# Designing a nanobody against a Bacillaceae glycosyl transferase family 1 domain-containing protein

The target was a glycosyl transferase family 1 domain-containing protein from Bacillaceae.

Target sequence: MYLASTDLAILFPDKQGIKDDILFQIVSDQANVLQPKGLFIPLNNQQDKLIEAIANGAVAAIWTQGECLPSYTPNHFPVFFTADLAEAVNKLLQFYLEYVNGEKNHKMDTTNFIFSNKKLLNKNNETYDIAVMVNKIAEVKARNSERRG

Starting nanobody, numbered sequentially along the chain: QVQLVESVGGLVQPGDSLRLSCAASGPTRRYLTRAWFRQVPGKEREFVSHIDIFNDTKYADSVEGRFTISRDSAKRTVYLQMNTLAPEDTAAYYCAARKNLRLDDVSAESYASWGQGTLVTVSS

This is the structural model for those sequences.
């Protein structure tokens, strides 16, 4: 039950470089962690660290609308645009929680979420509790594994 | 595919409240919007309300302020709380589901999966 590039295209229709066959193993706001098949989200003004994320395995990114991509960005590298990165993270986590709750034939393979940010503020000072959402996803994954018996 | 089952409706008096539920079974992944429609015999299905997985909602003008759509993701169930019922609310109520987020599209044709319907009768 991997998050797919086609899921990202539904959530973030403003996009470039899309491939329909990407399955994301890792979603992270940290450029310096190993993230094979990773989706990188440059929170805390980390847009300049995209090259490091790519070197660590990122195959796509979420990006703020109106911000230029670095000139080194690969031509076919998928990018999904949003007006607000904090809102994008919250939307993605809500989608994935629904996704893991809605799967009847659950498998052990799932997307891992590795965030250094525990809470985020959007441009309207609304708070998103990322740590709570990641824990909820982990709890659903654990219950699904126990139900295999 | 996904199966949708509405709760039993009922016969009520004008001014009464009634709560409908719609349970989803089977593979519900990527069903992003759930809806209620209603149909009076001899007429087209009419949009009542829908809700997406982000809890964004839309209501038909005829029910806004009286009806409330909500959902419970853990139970894979959507609800329609119907307050201040009037005889013109008498209809078969259908729940529906689709795989997109287009809340501005209220057409029945945008919905892929449908329940069997449940009758709500408000006495005149």
């Amino acid at each position: 039950m991997y998050l797919a590039s086609t899921d990202l295209a539904i959530l973030f229709p403003d996009k470039q470089g899309i491939k329909d066959d990407i399955l994301f193993q890792i979603v992270s706001d940290q450029a310096n962690v190993l993230q094979p098949k990773g989706l990188f989200i440059p929170l805390n003004n980390q847009q300049d660290k995209l090259i490091e994320a790519i070197a660590n395995g990122a195959v796509a990114a979420i990006w703020t609308q109106g911000e230029c991509l670095p000139s080194y960005t690969p031509n076919h590298f998928p990018v999904f645009f949003t007006a607000d990165l904090a809102e994008a993270v919250n939307k993605l986590l809500q989608f994935y929680l629904e996704y893991v709750n809605g799967e009847k034939n659950h498998k052990m393979d799932t997307t891992n979420f590795i965030f250094s940010n525990k809470k985020l503020l959007n441009k309207n000072n609304e708070t998103y509790d990322i740590a709570v959402m990641v824990n909820k996803i982990a709890e659903v994954k654990a219950r699904n594994s126990e139900r295999r018996g | 595919q996904v199966q949708l089952v509405e709760s039993v409706g009922g016969l009520v008096q004008p001014g009464d409240s009634l709560r409908l539920s719609c349970a989803a079974s089977g593979p519900t992944r990527r069903y992003l919007t759930r809806a209620w429609f209603r149909q009076v015999p001899g007429k087209e299905r009419e949009f009542v309300s829908h809700i997406d997985i982000f809890n964004d909602t839309k209501y038909a003008d005829s029910v806004e302020g009286r009806f409330t759509i909500s959902r419970d993701s853990a139970k894979r169930t959507v609800y329609l709380q119907m307050n201040t019922l009037a005889p013109e609310d008498t209809a078969a109520y259908y729940c529906a589901a689709r795989k997109n987020l287009r809340l501005d599209d209220v057409s029945a044709e945008s919905y892929a999966s449908w329940g069997q319907g449940t009758l709500v009768t408000v006495s005149s």

Structures and outcomes alike were computed rather than measured, with each mutation's effect inferred from the predicted interface.

## The CDR loops and the target's helices

The first variant, p.Arg29His/p.Ile53Ala, changed two loops. In CDR1, Arg29 had rested on target Tyr99, made a backbone hydrogen bond with Gly102 and formed a salt bridge with Glu103. In CDR2, Ile53 had lain against target Phe95 and Glu98. The variant was a far poorer predicted binder, so the starting design remained the current lead. No reliable pose emerged. Alanine may have left Phe95 uncovered, although neither mutation was tested alone.

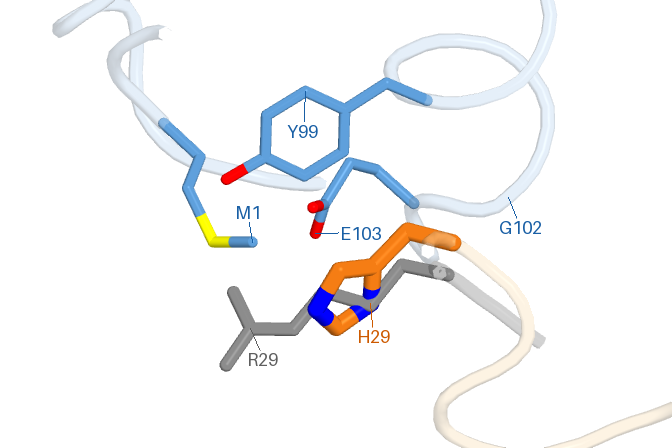
The p.Arg29His site, with the old side chain gray, the new one orange and target residues, including Tyr99, Gly102 and Glu103, blue. Here and below, any dashes link polar atoms that lie close in one sampled model; the text counts only contacts that most of the models share.

In p.Thr28Val/p.Phe54Leu, the old threonine had shared a backbone hydrogen bond with target Gly102, and the phenylalanine had nestled against target Leu11, Lys91 and Gln94. This was a much poorer predicted binder, with an uncertain placement. Valine retains the same backbone groups, so losing the threonine hydroxyl or the broad aromatic ring seemed a likelier cause.

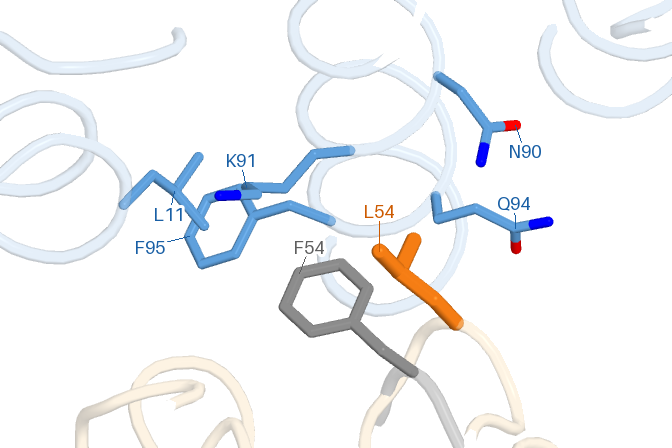
The p.Phe54Leu site beside target Leu11, Lys91 and Gln94.

The CDR3 mutation p.Leu101Phe replaced a leucine that touched target Ile10. It gave a poorer predicted binder with no dependable pose. Both side chains are hydrophobic, which suggested a problem of size or shape.

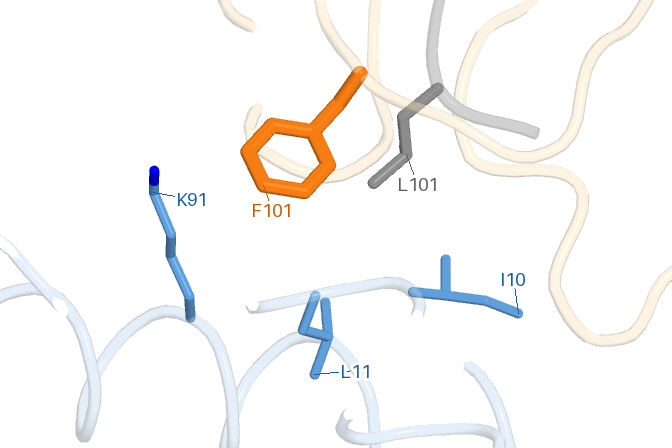
The p.Leu101Phe site near target Ile10, Leu11 and Lys91.

## CDR1 and target Asp7

Next came p.Pro27Thr/p.Thr28Phe/p.Arg30His/p.Leu32Phe. Binder Pro27 had grazed target Gly102, Thr28 had bonded to that glycine's backbone, Arg30 had paired with target Asp7, and Leu32 had leaned on target Phe95. The variant was about as good a predicted binder as the current lead and was not kept.

In a shifted pose, binder positions 27 and 28 disengaged, His30 hydrogen-bonded to target Asp7, and Phe32 covered target Ile10, Leu11 and Phe95. Binder Arg29 moved its salt bridge from target Glu103 to Asp7. Gains and losses apparently balanced.

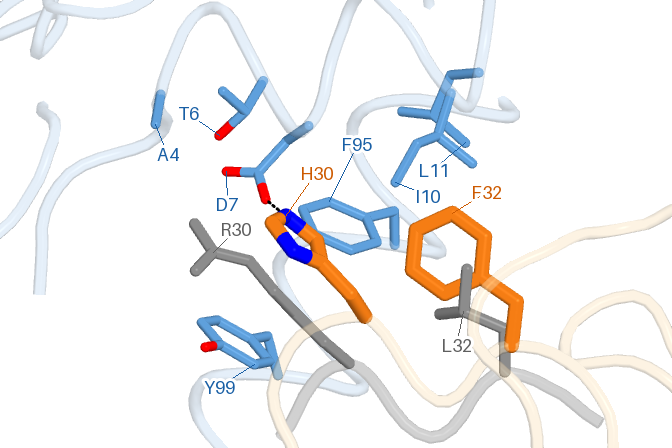
The p.Arg30His/p.Leu32Phe sites with target Asp7, Ile10, Leu11 and Phe95.

The variant p.Arg29Lys/p.Arg30Ser replaced the arginines that had formed salt bridges with target Glu103 and Asp7, respectively. A better predicted binder resulted, and it became the current lead.

The nanobody shifted so that Lys29 paired with target Asp7 and lay against Phe95 and Tyr99, while binder Ser30 had no lasting partner. Binder Thr28 gained hydrogen bonds to target Glu103, and Arg76 moved away from the like charge of target Lys104. Lysine plausibly suited this site by offering a hydrocarbon stem to the rings and a positive tip to the acid, though its contribution was not isolated.

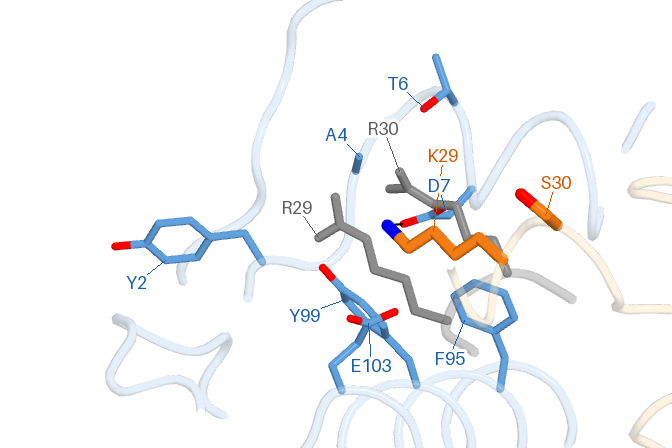
The p.Arg29Lys/p.Arg30Ser sites with target Asp7, Phe95, Tyr99 and Glu103.

## The surface around target Phe95 and Glu98

Before p.Thr28Tyr/p.Ile53Arg/p.Phe54Leu/p.Lys99Trp, binder Thr28 had touched target Glu98 and Glu103, Ile53 and Phe54 had covered their helical patches, and binder Lys99 had brushed target Ile10. The variant was a far poorer predicted binder than the current lead and could not be placed reliably. Added bulk or a charge beside target Phe95 might have disturbed the packing.

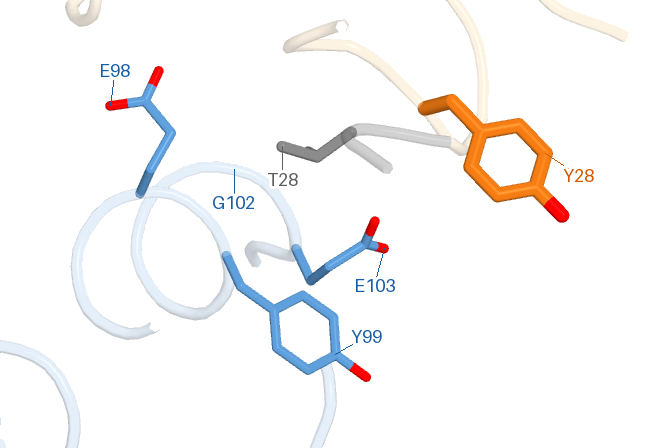
The p.Thr28Tyr site near target Glu98 and Glu103, with the variant laid onto the earlier pose.

With p.Thr28Pro/p.Ile53Tyr, the residues replaced were the threonine bonded to target Glu103 and the isoleucine on target Phe95 and Glu98. This too was a much poorer predicted binder, with no settled pose. Proline lacks both a hydroxyl and a backbone NH, and tyrosine is bulkier than isoleucine, so either could have been responsible.

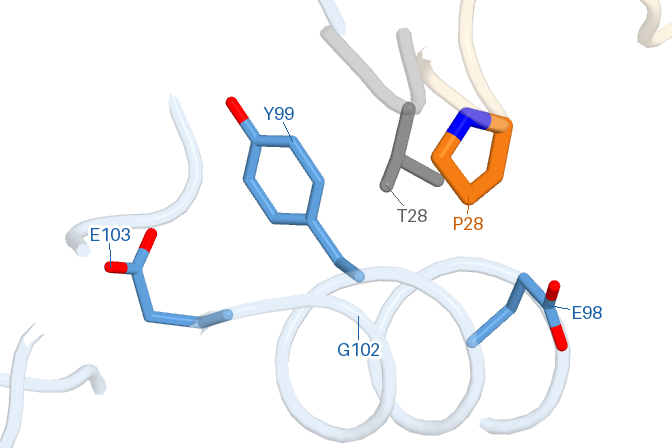
The p.Thr28Pro site beside target Glu98, Tyr99, Gly102 and Glu103.

The variant p.Thr28Ser/p.Leu32Met/p.Phe54Tyr/p.Leu101Ala altered residues whose target partners included Glu103, Phe95, Leu11 and Ile10, respectively. It proved a far poorer predicted binder. Alanine may have been too short to reach Ile10, but without a trustworthy pose the cause stayed open.

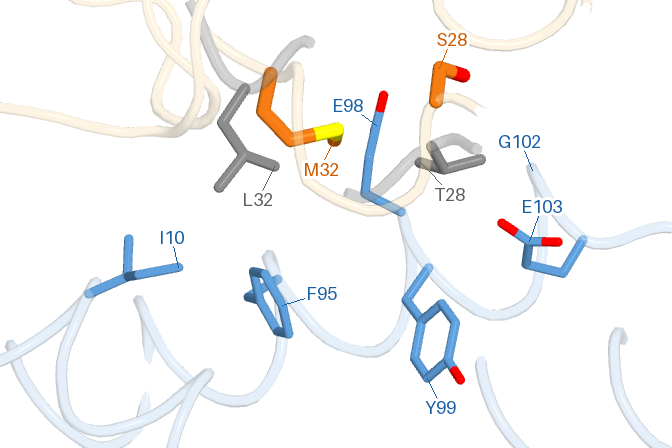
The p.Thr28Ser/p.Leu32Met sites near target Ile10, Phe95 and Glu103, overlaid on the earlier pose.

In p.Ile53Ala/p.Leu101Ile, the old isoleucine had covered target Phe95 and Glu98, and the leucine had met target Ile10. The result was a much poorer predicted binder of uncertain orientation. Alanine at binder position 53 had now featured in two large losses, suggesting, without proving, that the site needed more hydrophobic bulk than a methyl group.

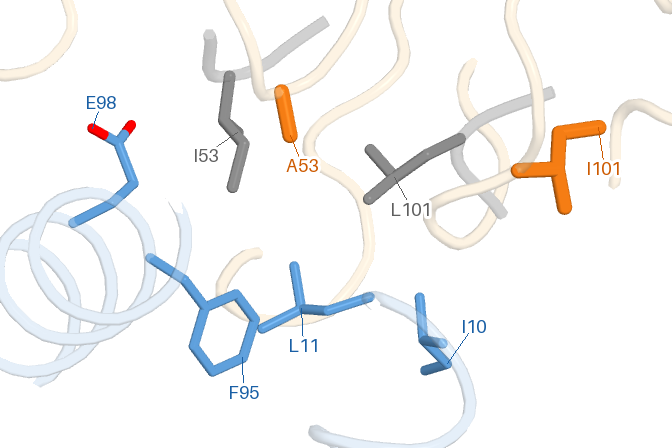
The p.Ile53Ala/p.Leu101Ile sites with target Ile10, Leu11, Phe95 and Glu98, overlaid on the earlier pose.

The single mutation p.Lys29Gly removed the side chain that paired with target Asp7 and rested on Phe95 and Tyr99. It made a far poorer predicted binder, and no convincing pose was found. With serine at binder position 30, the loop probably had no positive charge left to offer Asp7.

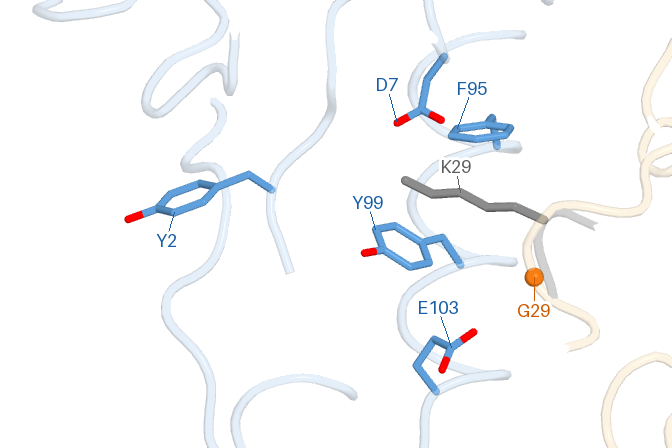
The p.Lys29Gly site near target Asp7, Phe95 and Tyr99, overlaid on the earlier pose.

The mutation p.Leu32Met exchanged a leucine lying against target Ile10 and Phe95. This variant was a better predicted binder and took over as the current lead. Binder Met32 kept the Phe95 contact but touched target Glu98 instead of Ile10. Its flexible, unbranched chain may have followed the helix surface more comfortably.

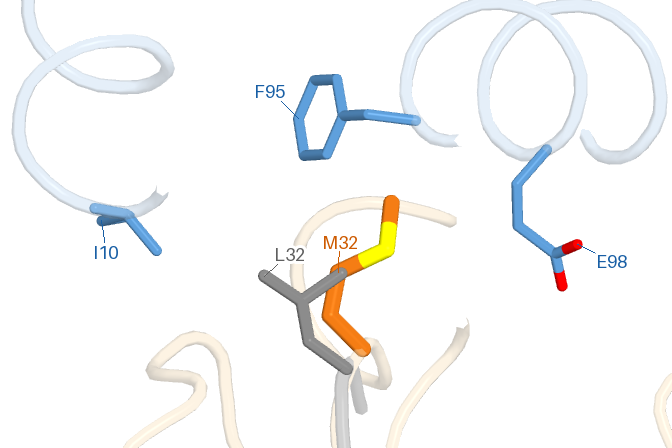
The p.Leu32Met site with target Ile10, Phe95 and Glu98.

## The contact loops and their margins

In p.Ser30Arg/p.Val106Thr, neither old residue had made lasting contact with the target. The variant was a far poorer predicted binder than the current lead. Binder Arg30 formed a salt bridge with target Asp7 and a hydrogen bond with Tyr99, while binder Thr106 stayed unengaged. Binder Thr28 lost its packing against target Tyr99 and Gly102 and a backbone hydrogen bond to Glu103. The new arginine may have crowded binder Lys29 at the same acid, but the contacts did not clearly explain so large a loss.

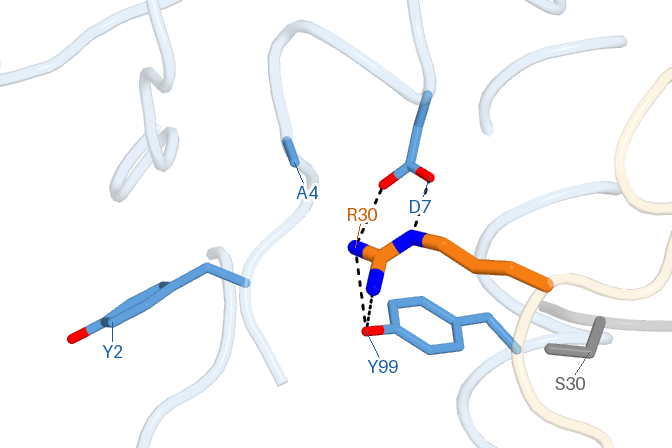
The p.Ser30Arg site with target Tyr2, Ala4, Asp7 and Tyr99.

Then came p.Gly26Glu/p.Thr28Ser/p.Phe54Gln/p.Lys99Arg. The glycine had lacked a steady partner, the threonine had bonded to target Glu103, the phenylalanine had lain on target Leu11, Lys91 and Gln94, and the lysine had skimmed target Ile10. A much poorer predicted binder emerged, without a reliable pose. Polar glutamine was plausibly a weak substitute for the ring, though the other mutations could have contributed.

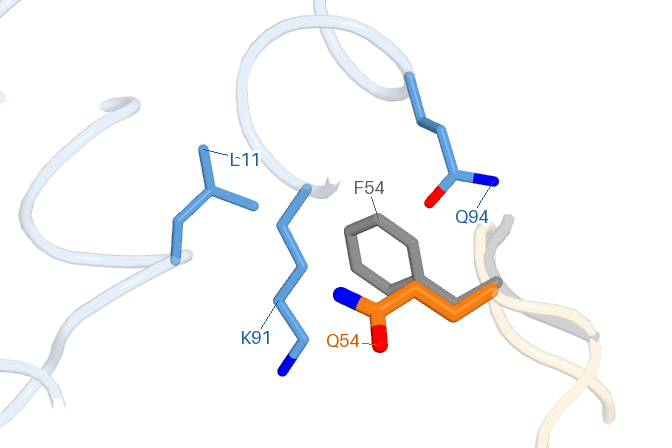
The p.Phe54Gln site near target Leu11, Lys91 and Gln94, overlaid on the earlier pose.

The variant p.Phe54Tyr/p.Asn100Asp added a hydroxyl to that same ring and replaced an asparagine that just reached target Ile10. It was a poorer predicted binder. Binder Tyr54 hydrogen-bonded to the backbone of target Lys91 and still touched Gln94, but no longer met Leu11. Binder Asp100 made no stable contact. The new bond may not have repaid the lost hydrophobic packing, although the added negative charge could also have mattered.

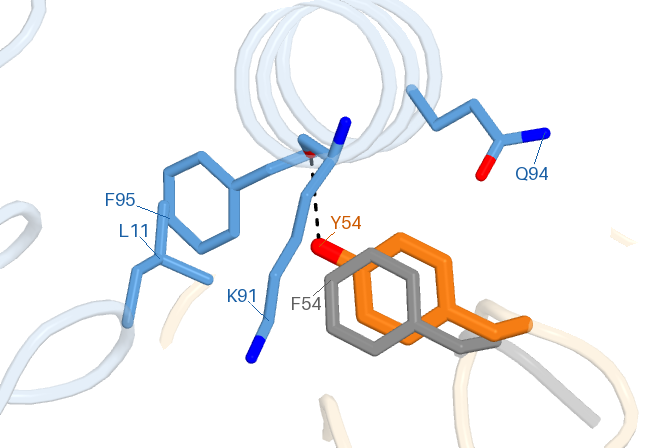
The p.Phe54Tyr site with target Leu11, Lys91, Gln94 and Phe95.

In p.Lys29Ser/p.Met32Leu/p.Asp52Thr/p.Leu103Gln, the lysine had paired with target Asp7, the methionine had covered target Phe95 and Glu98, and the other two had lacked regular partners. This was a far poorer predicted binder whose placement remained unresolved. Leaving Asp7 unpaired and undoing the favorable methionine mutation were likely contributors.

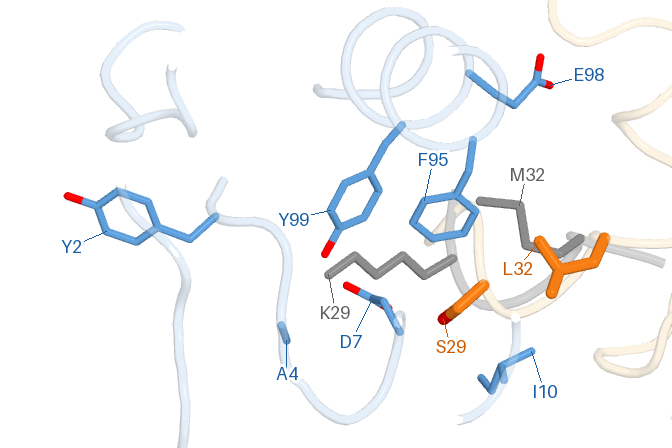
The p.Lys29Ser/p.Met32Leu sites with target Asp7, Phe95, Glu98 and Tyr99.

The variant p.Lys29Gly/p.Ser30Arg/p.Met32Ile/p.Asp104Tyr changed the same partners of target Asp7 and Phe95, along with binder Ser30 and Asp104, which had no steady contacts. It was a better predicted binder and became the current lead.

The pose shifted, and binder Arg30 paired with target Asp7, rested on Tyr99 and hydrogen-bonded to the backbone of Tyr2. Binder Gly29 only brushed the surface, Ile32 covered target Phe95, and Thr28 regained its backbone bond with target Gly102. Binder Tyr104 had no lasting partner. Glycine at 29 and arginine at 30 had each appeared in far poorer variants, so they probably depended on each other here, with arginine supplying the charge and glycine the room. None of the four mutations could be credited alone.

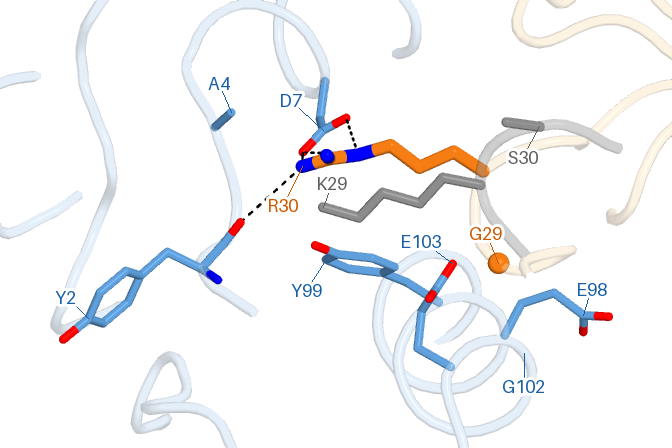
The p.Lys29Gly/p.Ser30Arg sites near target Tyr2, Asp7 and Tyr99, with the old binder laid onto the new pose.

## The whole interface

That variant was the best overall, a far better predicted binder than the start, with a confidently modelled interface. Because Arg30 had been restored, its net change was p.Arg29Gly/p.Leu32Ile/p.Asp104Tyr.

Final sequence: QVQLVESVGGLVQPGDSLRLSCAASGPTGRYITRAWFRQVPGKEREFVSHIDIFNDTKYADSVEGRFTISRDSAKRTVYLQMNTLAPEDTAAYYCAARKNLRLYDVSAESYASWGQGTLVTVSS

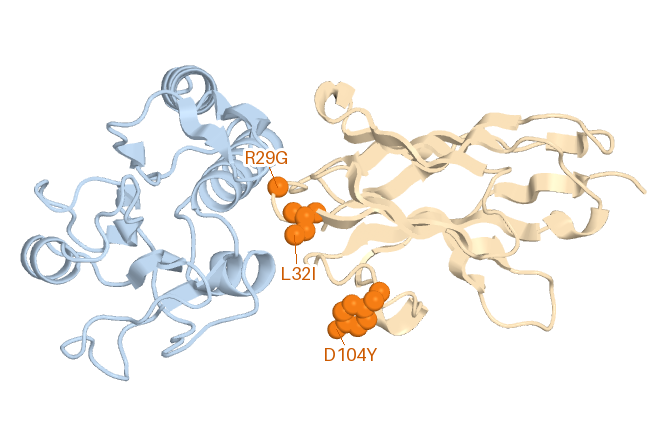
The final complex, with the target pale blue, the binder pale orange and side chains that differ from the start as orange spheres.

The predictions favored one positive CDR1 side chain reaching target Asp7 and lying against Tyr99. Binder Lys29 beside Ser30 served, as did Arg30 beside Gly29. They also favored a hydrophobic residue at binder position 32 against target Phe95: methionine improved on leucine, and the best design carried isoleucine.

Elsewhere, every lead kept an aliphatic Ile53 on target Phe95 and Glu98, an aromatic Phe54 on target Leu11, Lys91 and Gln94, and Leu101 on target Ile10. Binder Thr28 supplied hydrogen bonding to target Gly102 or Glu103, though one variant replaced it without a net loss. In the final design, framework Arg71 and Ser73 held target Glu98 through a salt bridge and a hydrogen bond.

The predictions argued against leaving target Asp7 unpaired, crowding it with both Lys29 and Arg30, or placing phenylalanine at binder position 101. They also favored leaving binder Ile53 and Phe54 alone, although every replacement of those two had come with other mutations.